# Side-chain preferences at the surface of a metallopeptidase domain

The binder covers a surface of a metallopeptidase domain-containing protein where strands and loops bring hydrophobic side chains alongside exposed backbone groups. It is a helical minibinder of 92 residues.

Target sequence: MNLSNSLDQCTDFSCIFSLVKEAVEKTLDKRRVGLSLGLMSLSNHIGAFHQLGSNFIIMNRNLLEEVIKTEDIGLINAYIFHILLHEYLHSLGYASEEETRWLTHRITEKALGPNHPSTLLARYGISYVFPDISSILHGRTERIKGIEIVTEFETDNMNYFG

Starting binder sequence: MEEKIKEELKKLFPKEYEEKKEEVKEVVEDILDILENNNIEEIPEELLKIKIGLTADELIDDDYTDEEKQKQIKRVGDKVLKLYKEWKKENQ

A model of the two together, with the target as the first chain:
Amino acid sequence: MNLSNSLDQCTDFSCIFSLVKEAVEKTLDKRRVGLSLGLMSLSNHIGAFHQLGSNFIIMNRNLLEEVIKTEDIGLINAYIFHILLHEYLHSLGYASEEETRWLTHRITEKALGPNHPSTLLARYGISYVFPDISSILHGRTERIKGIEIVTEFETDNMNYFG
Amino acid sequence: MEEKIKEELKKLFPKEYEEKKEEVKEVVEDILDILENNNIEEIPEELLKIKIGLTADELIDDDYTDEEKQKQIKRVGDKVLKLYKEWKKENQ
Repeated sequence: MNLSNSLDQCTDFSCIFSLVKEAVEKTLDKRRVGLSLGLMSLSNHIGAFHQLGSNFIIMNRNLLEEVIKTEDIGLINAYIFHILLHEYLHSLGYASEEETRWLTHRITEKALGPNHPSTLLARYGISYVFPDISSILHGRTERIKGIEIVTEFETDNMNYFG
Repeated sequence: MEEKIKEELKKLFPKEYEEKKEEVKEVVEDILDILENNNIEEIPEELLKIKIGLTADELIDDDYTDEEKQKQIKRVGDKVLKLYKEWKKENQ
């Protein structure tokens, strides 16, 4: 399985999430629907969040904006793939962060290869792939911004978001 | 509203309330900033609770399991939003 070229061609969250679901289904034989994506400003130490039992994956807008500043679509898509995969695993019932990080690494390595930026992110953390972000992760910067729901996030459920 | 939030945080995190006073102060300020948002009524409650609960992440005991931490985040969000709704009814 090699989704790297498909991931490089993605230009929206829905495209990337489809590849995340494909990678998980092929590796774990698990799948779900009914998820929405929320973007909100969170503490700089929180990249994303999924509340167990909820229908939302939450992504920290502040960190995503810093990743987007690289202007490298491959790195941006690798980051989003990593974030969505980690939280999607939580939504499938993997509550332990240690187990989820381990699965994220294994699934990413199988889907994208051992040297792909998303695999390096999963193995070594965000500061390894995005060194300019490390200063923000250690600083105290908390901003209150609106909450945004991404329409068309999950094709199977687009009709559920009015 | 500030005093009600402090009382709730003291109930939820009694040790940290006394031992981590600066962190508690920051959490209270962050919660108030969220609740003073001009568009708060347009935000889905599930997302608002999550944002509120995550302000308290630093107060949650590191020795808790990940599931216990999830429950604490949810408790903060639920309790604070409930306090906000009660306060709003009394002050309309």

All structures are computed, as is every judgment that a change strengthens, weakens or preserves binding; nothing is measured. Mutations always refer to the binder, and each variant is built on and compared with the template, the best design up to that point.

## Helices 4 and 5 on the hydrophobic face

Glu26Lys/Ile73Asn alters a helix 3 residue with no stable contact and a helix 5 residue resting on target Phe49. With these mutations, the binder is predicted to bind less avidly. Asn73 only grazes target Gln51, and a polar amide is plausibly a poor cover for the aromatic ring.

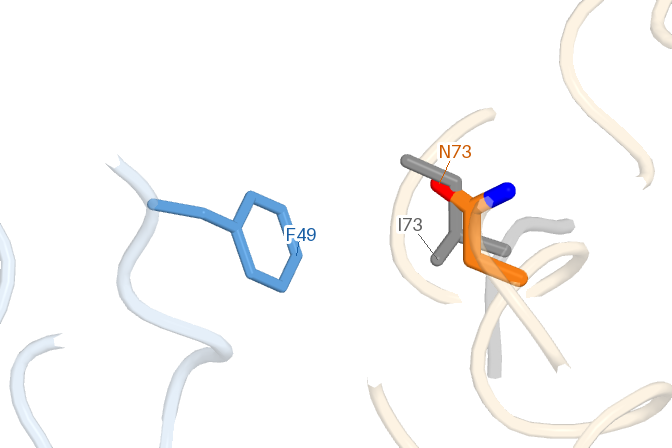
Ile73Asn beside target Phe49, with the old side chain gray, the new one orange and target residues blue. Dashes in these pictures mark polar contacts in a single prediction; the text counts only contacts that most of the models share.

Glu46Gln/Leu47Asn changes neighbors in helix 4: Glu46 lies against target Phe56, and Leu47 sits among target Met40, Phe56, Ile147 and Ile149. Predicted affinity declines steeply from the template. No reliable pose emerges, perhaps because asparagine brings polar groups into a hydrophobic cluster.

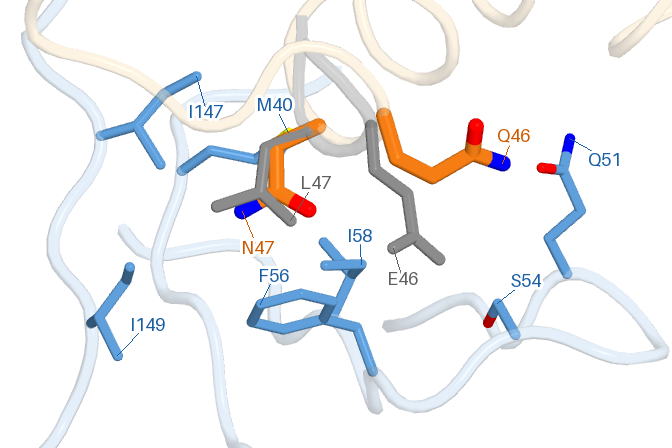
Glu46Gln/Leu47Asn overlaid on the template pose, near target Met40, Phe56, Ile147 and Ile149.

Glu46Lys/Glu67Gln replaces the glutamates touching target Phe56 and Ala95, respectively. The computed effect on binding is unfavorable. Gln67 still meets Ala95, whereas Lys46 finds no lasting partner, making the charge reversal the likelier cause.

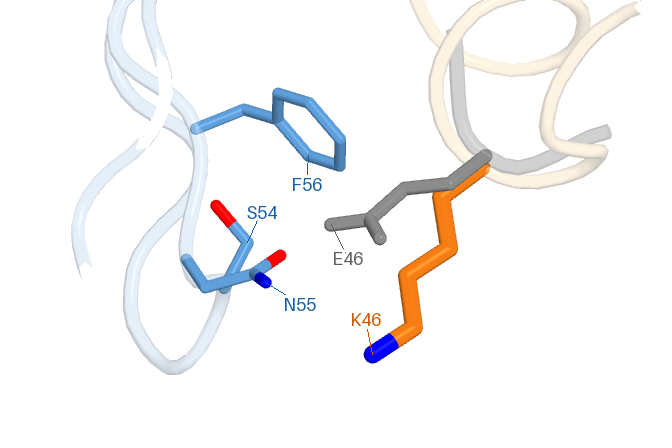
Glu46Lys near target Ser54, Asn55 and Phe56.

Asp33Phe/Gln70Tyr alters a non-contacting helix 3 position and the helix 5 glutamine, which touches target Phe49 and Leu52 and hydrogen-bonds to the backbone of His50 and Leu52. Set against the template, this variant is a much weaker predicted binder. Its placement is uncertain, but tyrosine is unlikely to reproduce the amide's paired bonds.

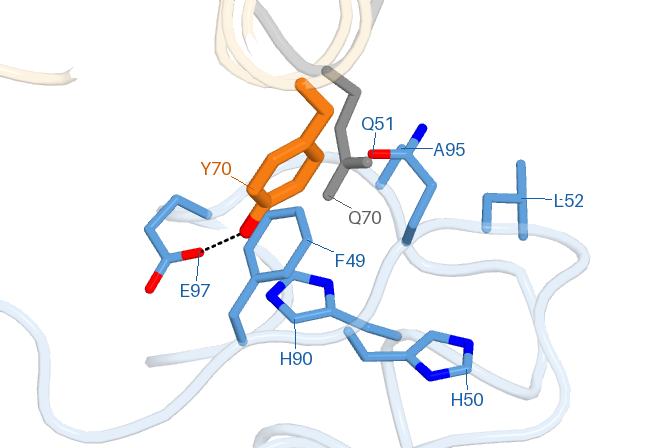
Gln70Tyr near target Phe49, His50, Gln51 and Leu52.

Lys51Leu/Ile73Tyr replaces the isoleucine on target Phe49 and a helix 4 lysine that touches target Met40 and Ile144 and bonds to the Ser41 backbone. Versus the template, the variant is predicted to be the weaker binder. Leu51 meets target Met40, Ile58 and Ile147 without hydrogen bonding, and Tyr73 retains Phe49. The pose shifts and binder Leu47 loses Met40, suggesting that the new shapes fit less well.

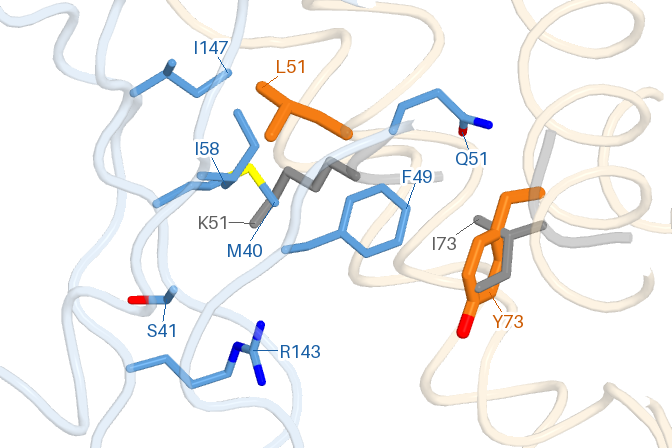
Lys51Leu/Ile73Tyr near target Met40, Ser41, Phe49 and Ile58.

Lys51Met/Leu59Tyr changes the same lysine and a helix 4 leucine outside the interface. Modelled affinity is roughly maintained. In a shifted pose, Met51 contacts target Met40 and Ile147, while Tyr59 stays clear. A long, flexible chain apparently suffices here without the Ser41 bond, perhaps helped by a new salt bridge from binder Asp30 to target Arg143.

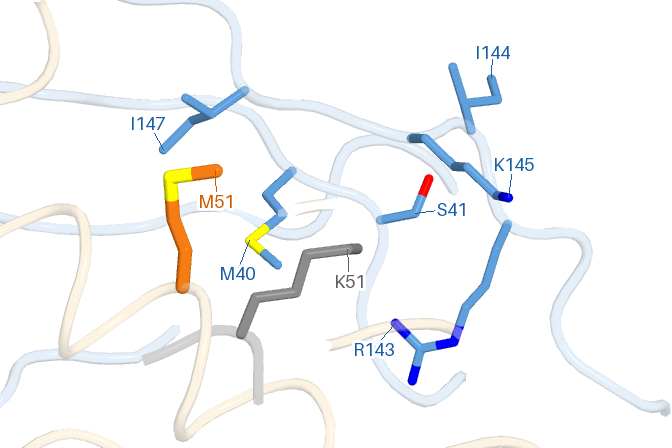
Lys51Met near target Met40, Ser41 and Ile147.

Leu48Glu/Gln70Leu alters a non-contacting helix 4 leucine and the glutamine bonded to target His50 and Leu52. The binder is expected to bind far less avidly. It cannot be placed with confidence; leucine's inability to form side-chain hydrogen bonds is a plausible reason, though Glu48 could also disturb the fold.

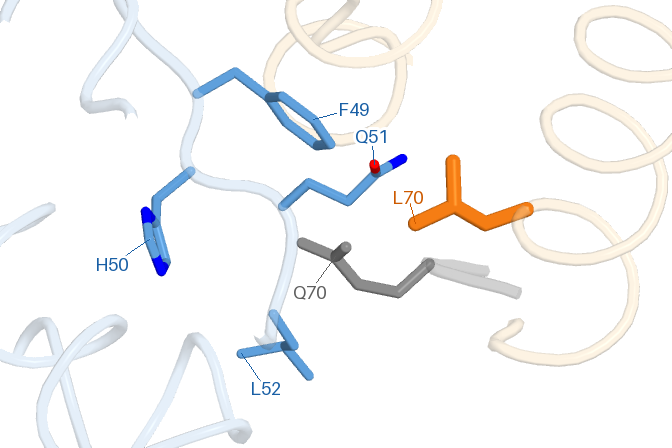
Gln70Leu overlaid on the template pose, near target Phe49, His50, Gln51 and Leu52.

Leu54Phe/Lys74Ala changes the helix 4 leucine against target Leu42, Ile46 and Phe49 and the helix 5 lysine against target Gln51. The prediction is a decline from the template. Phe54 keeps all three partners, but Ala74 scarcely reaches Gln51, and binder Ile50 loses it too. Thinner coverage of that target residue may be responsible.

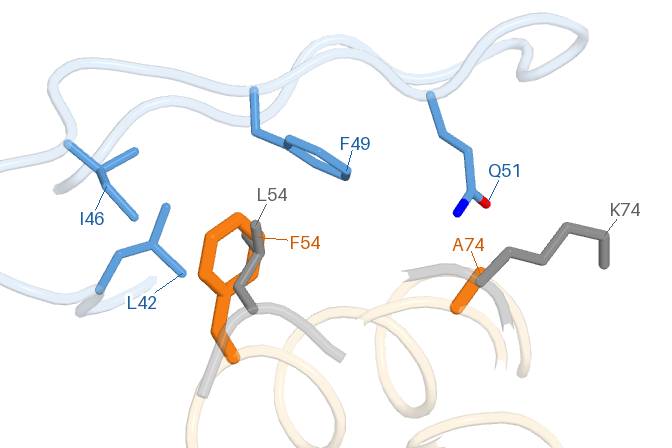
Leu54Phe/Lys74Ala near target Leu42, Ile46, Phe49 and Gln51.

Glu26Met/Lys74Met puts methionine at a non-contacting position and in place of the lysine on target Gln51. The computational call is strongly unfavorable. No dependable pose is found, and the one contact involved does not explain so large a loss.

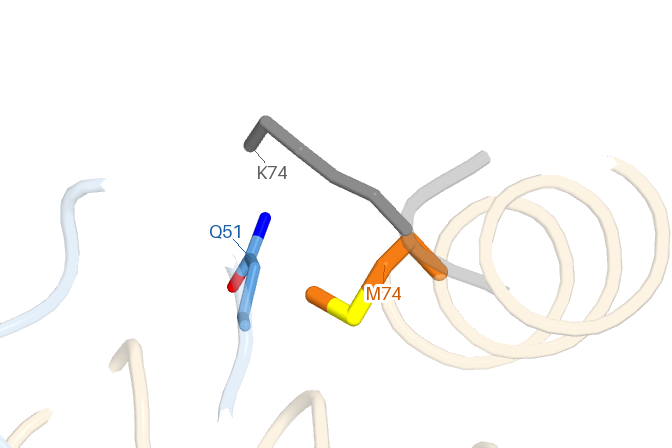
Lys74Met beside target Gln51.

Pro44Leu/Leu47Val replaces a loop proline that brushes target Ile149 and the leucine within the target's Met40 and Phe56 cluster. This variant is predicted to bind much more weakly than the template. Its pose is unresolved; valine may be too short to fill the site, and losing proline may loosen the loop.

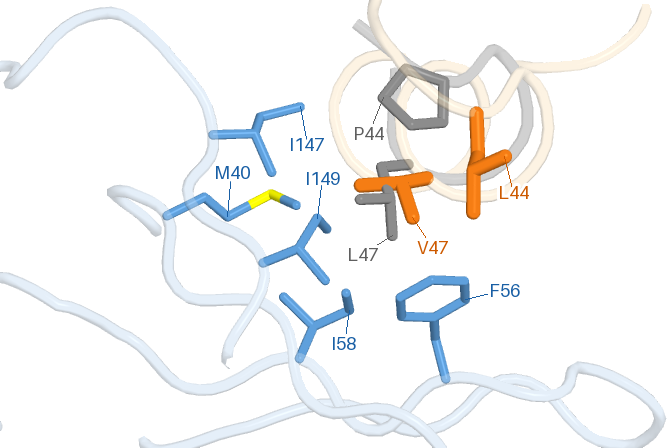
Pro44Leu/Leu47Val near target Met40, Phe56, Ile147 and Ile149.

Glu46Asp/Lys51Ser shortens the residues reaching target Phe56 and target Met40, Ser41 and Ile144, respectively. Versus the template, it is the weaker binder in the model. Asp46 keeps Phe56, and Ser51 touches Met40 and Ile147 but makes no Ser41 bond. Binder Leu47 and Leu54 each lose a partner, so shortening may unsettle helix 4.

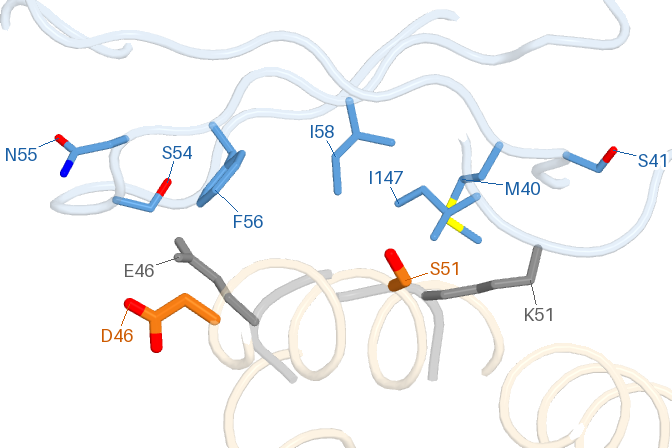
Glu46Asp/Lys51Ser near target Met40, Ser41, Phe56 and Ile147.

Lys51Thr/Gln70Ile replaces the residues bonded to the target backbone at Ser41 and at His50 and Leu52. Predicted affinity decreases sharply. The binding mode is uncertain, as with the other Gln70 replacements, which points toward the missing amide without isolating it.

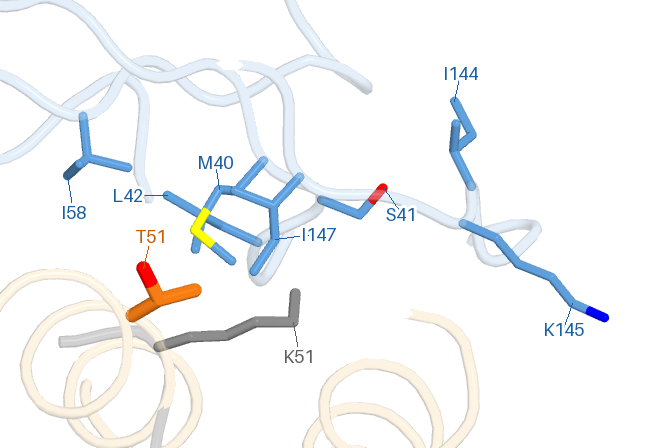
Lys51Thr near target Met40, Ser41 and Ile144.

## Helices 3 and 4 beside the target's Arg140–Ile149 loop

Asp33Ala/Asn37Glu changes two helix 3 residues, the first without a stable contact and the second just grazing target Ile144. The binder is now predicted to bind more avidly, and this variant becomes the template. Both new side chains lie against Ile144, while binder Lys51 gives up Ile144 and Ser41, and binder Glu46 bonds to target Ser54. Alanine's methyl and glutamate's methylenes probably suit the isoleucine better than short polar groups do, and both residues favor helices.

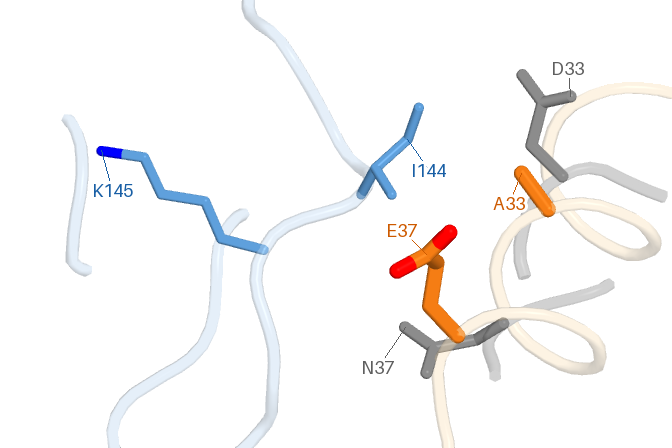
Asp33Ala/Asn37Glu near target Ile144 and Lys145.

Lys51Gln/Ile60Met alters a non-contacting loop residue and the lysine, which in this template touches target Met40 and Ile147 and bonds to the Lys145 backbone. Computed affinity improves on the template, and both mutations are carried forward. Gln51 keeps the hydrophobic contacts and bonds to the Ser41 backbone, while Met60 stays off the target. Binder Glu29 and Asp30 form salt bridges with target Arg140, although binder Gln70 loses Leu52. A long, neutral, polar chain may suit this spot between basic and hydrophobic groups.

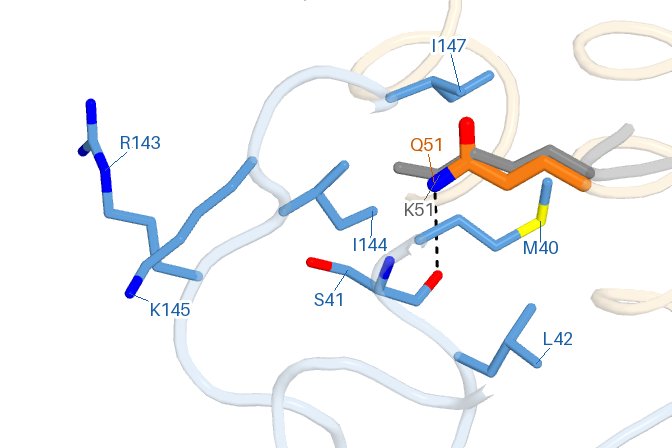
Lys51Gln near target Met40, Ser41, Lys145 and Ile147.

Asp30Glu/Leu47Ile changes the aspartate paired with target Arg140 and the leucine in the hydrophobic cluster. The predicted effect is unfavorable. Glu30 pairs with target Arg143 instead, binder Glu26 and Glu29 lose Arg140, and Ile47 trades target Ile149 for Ile58. Even these conservative changes seem to upset the fit, though their shares cannot be separated.

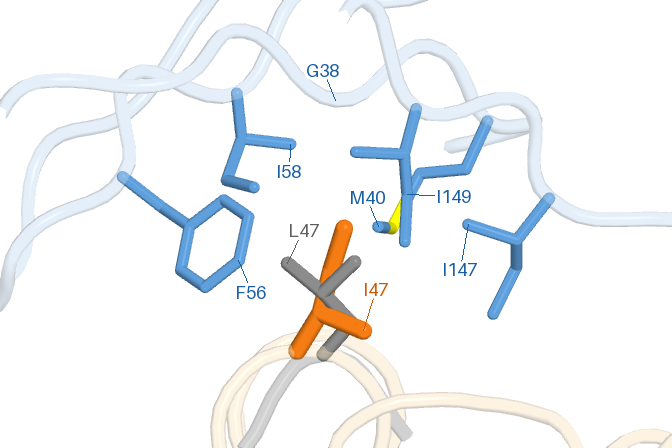
Asp30Glu/Leu47Ile, showing position 47 near target Met40, Phe56, Ile58 and Ile149.

## The periphery of helices 3 and 5

Leu35Phe/Gln72Ile alters one residue in each helix, neither in steady contact with the target. Set against the template, the variant is a stronger predicted binder and is retained. Neither new residue reaches the target, but binder Gln70 regains its bond to the target Leu52 backbone and binder Ile34 leaves target Ile144. The contacts do not clearly explain the gain, which may arise from packing within the binder.

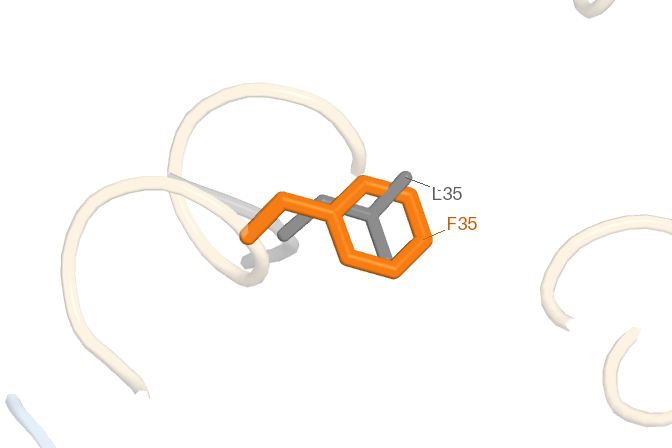
Leu35Phe, with no target residue close enough to draw.

## What the target asks of a binder

The best design overall combines Asp33Ala/Asn37Glu, Lys51Gln/Ile60Met and Leu35Phe/Gln72Ile. It is predicted to bind far better than the starting design, through a confidently modelled interface.

Final binder sequence: MEEKIKEELKKLFPKEYEEKKEEVKEVVEDILAIFEENNIEEIPEELLKIQIGLTADELMDDDYTDEEKQKIIKRVGDKVLKLYKEWKKENQ

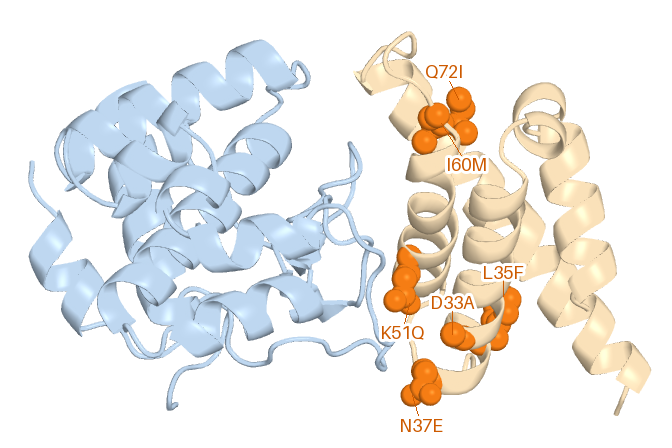
The final complex, with the target pale blue, the binder pale orange and side chains that differ from the start as orange spheres.

Because mutations come in pairs, preferences at single positions remain inferences. The predictions favor a hydrophobic center, with binder Leu47 in the target's Met40, Phe56, Ile147 and Ile149 cluster, and binder Ile50, Leu54 and Ile73 around target Phe49. They favor glutamine at binder positions 70 and 51, where an amide can bond to exposed target backbone, although methionine appears tolerated at 51. On helix 3, they favor Ala33 and Glu37 against target Ile144, and the acidic Glu29 and Asp30 facing target Arg140.

The predictions argue most strongly against hydrophobic or aromatic replacements for binder Gln70 and against shorter or polar residues at position 47, where even isoleucine accompanies a loss. They also discourage short side chains at position 51 and, more tentatively, changes to binder Glu46, Ile73 and Lys74.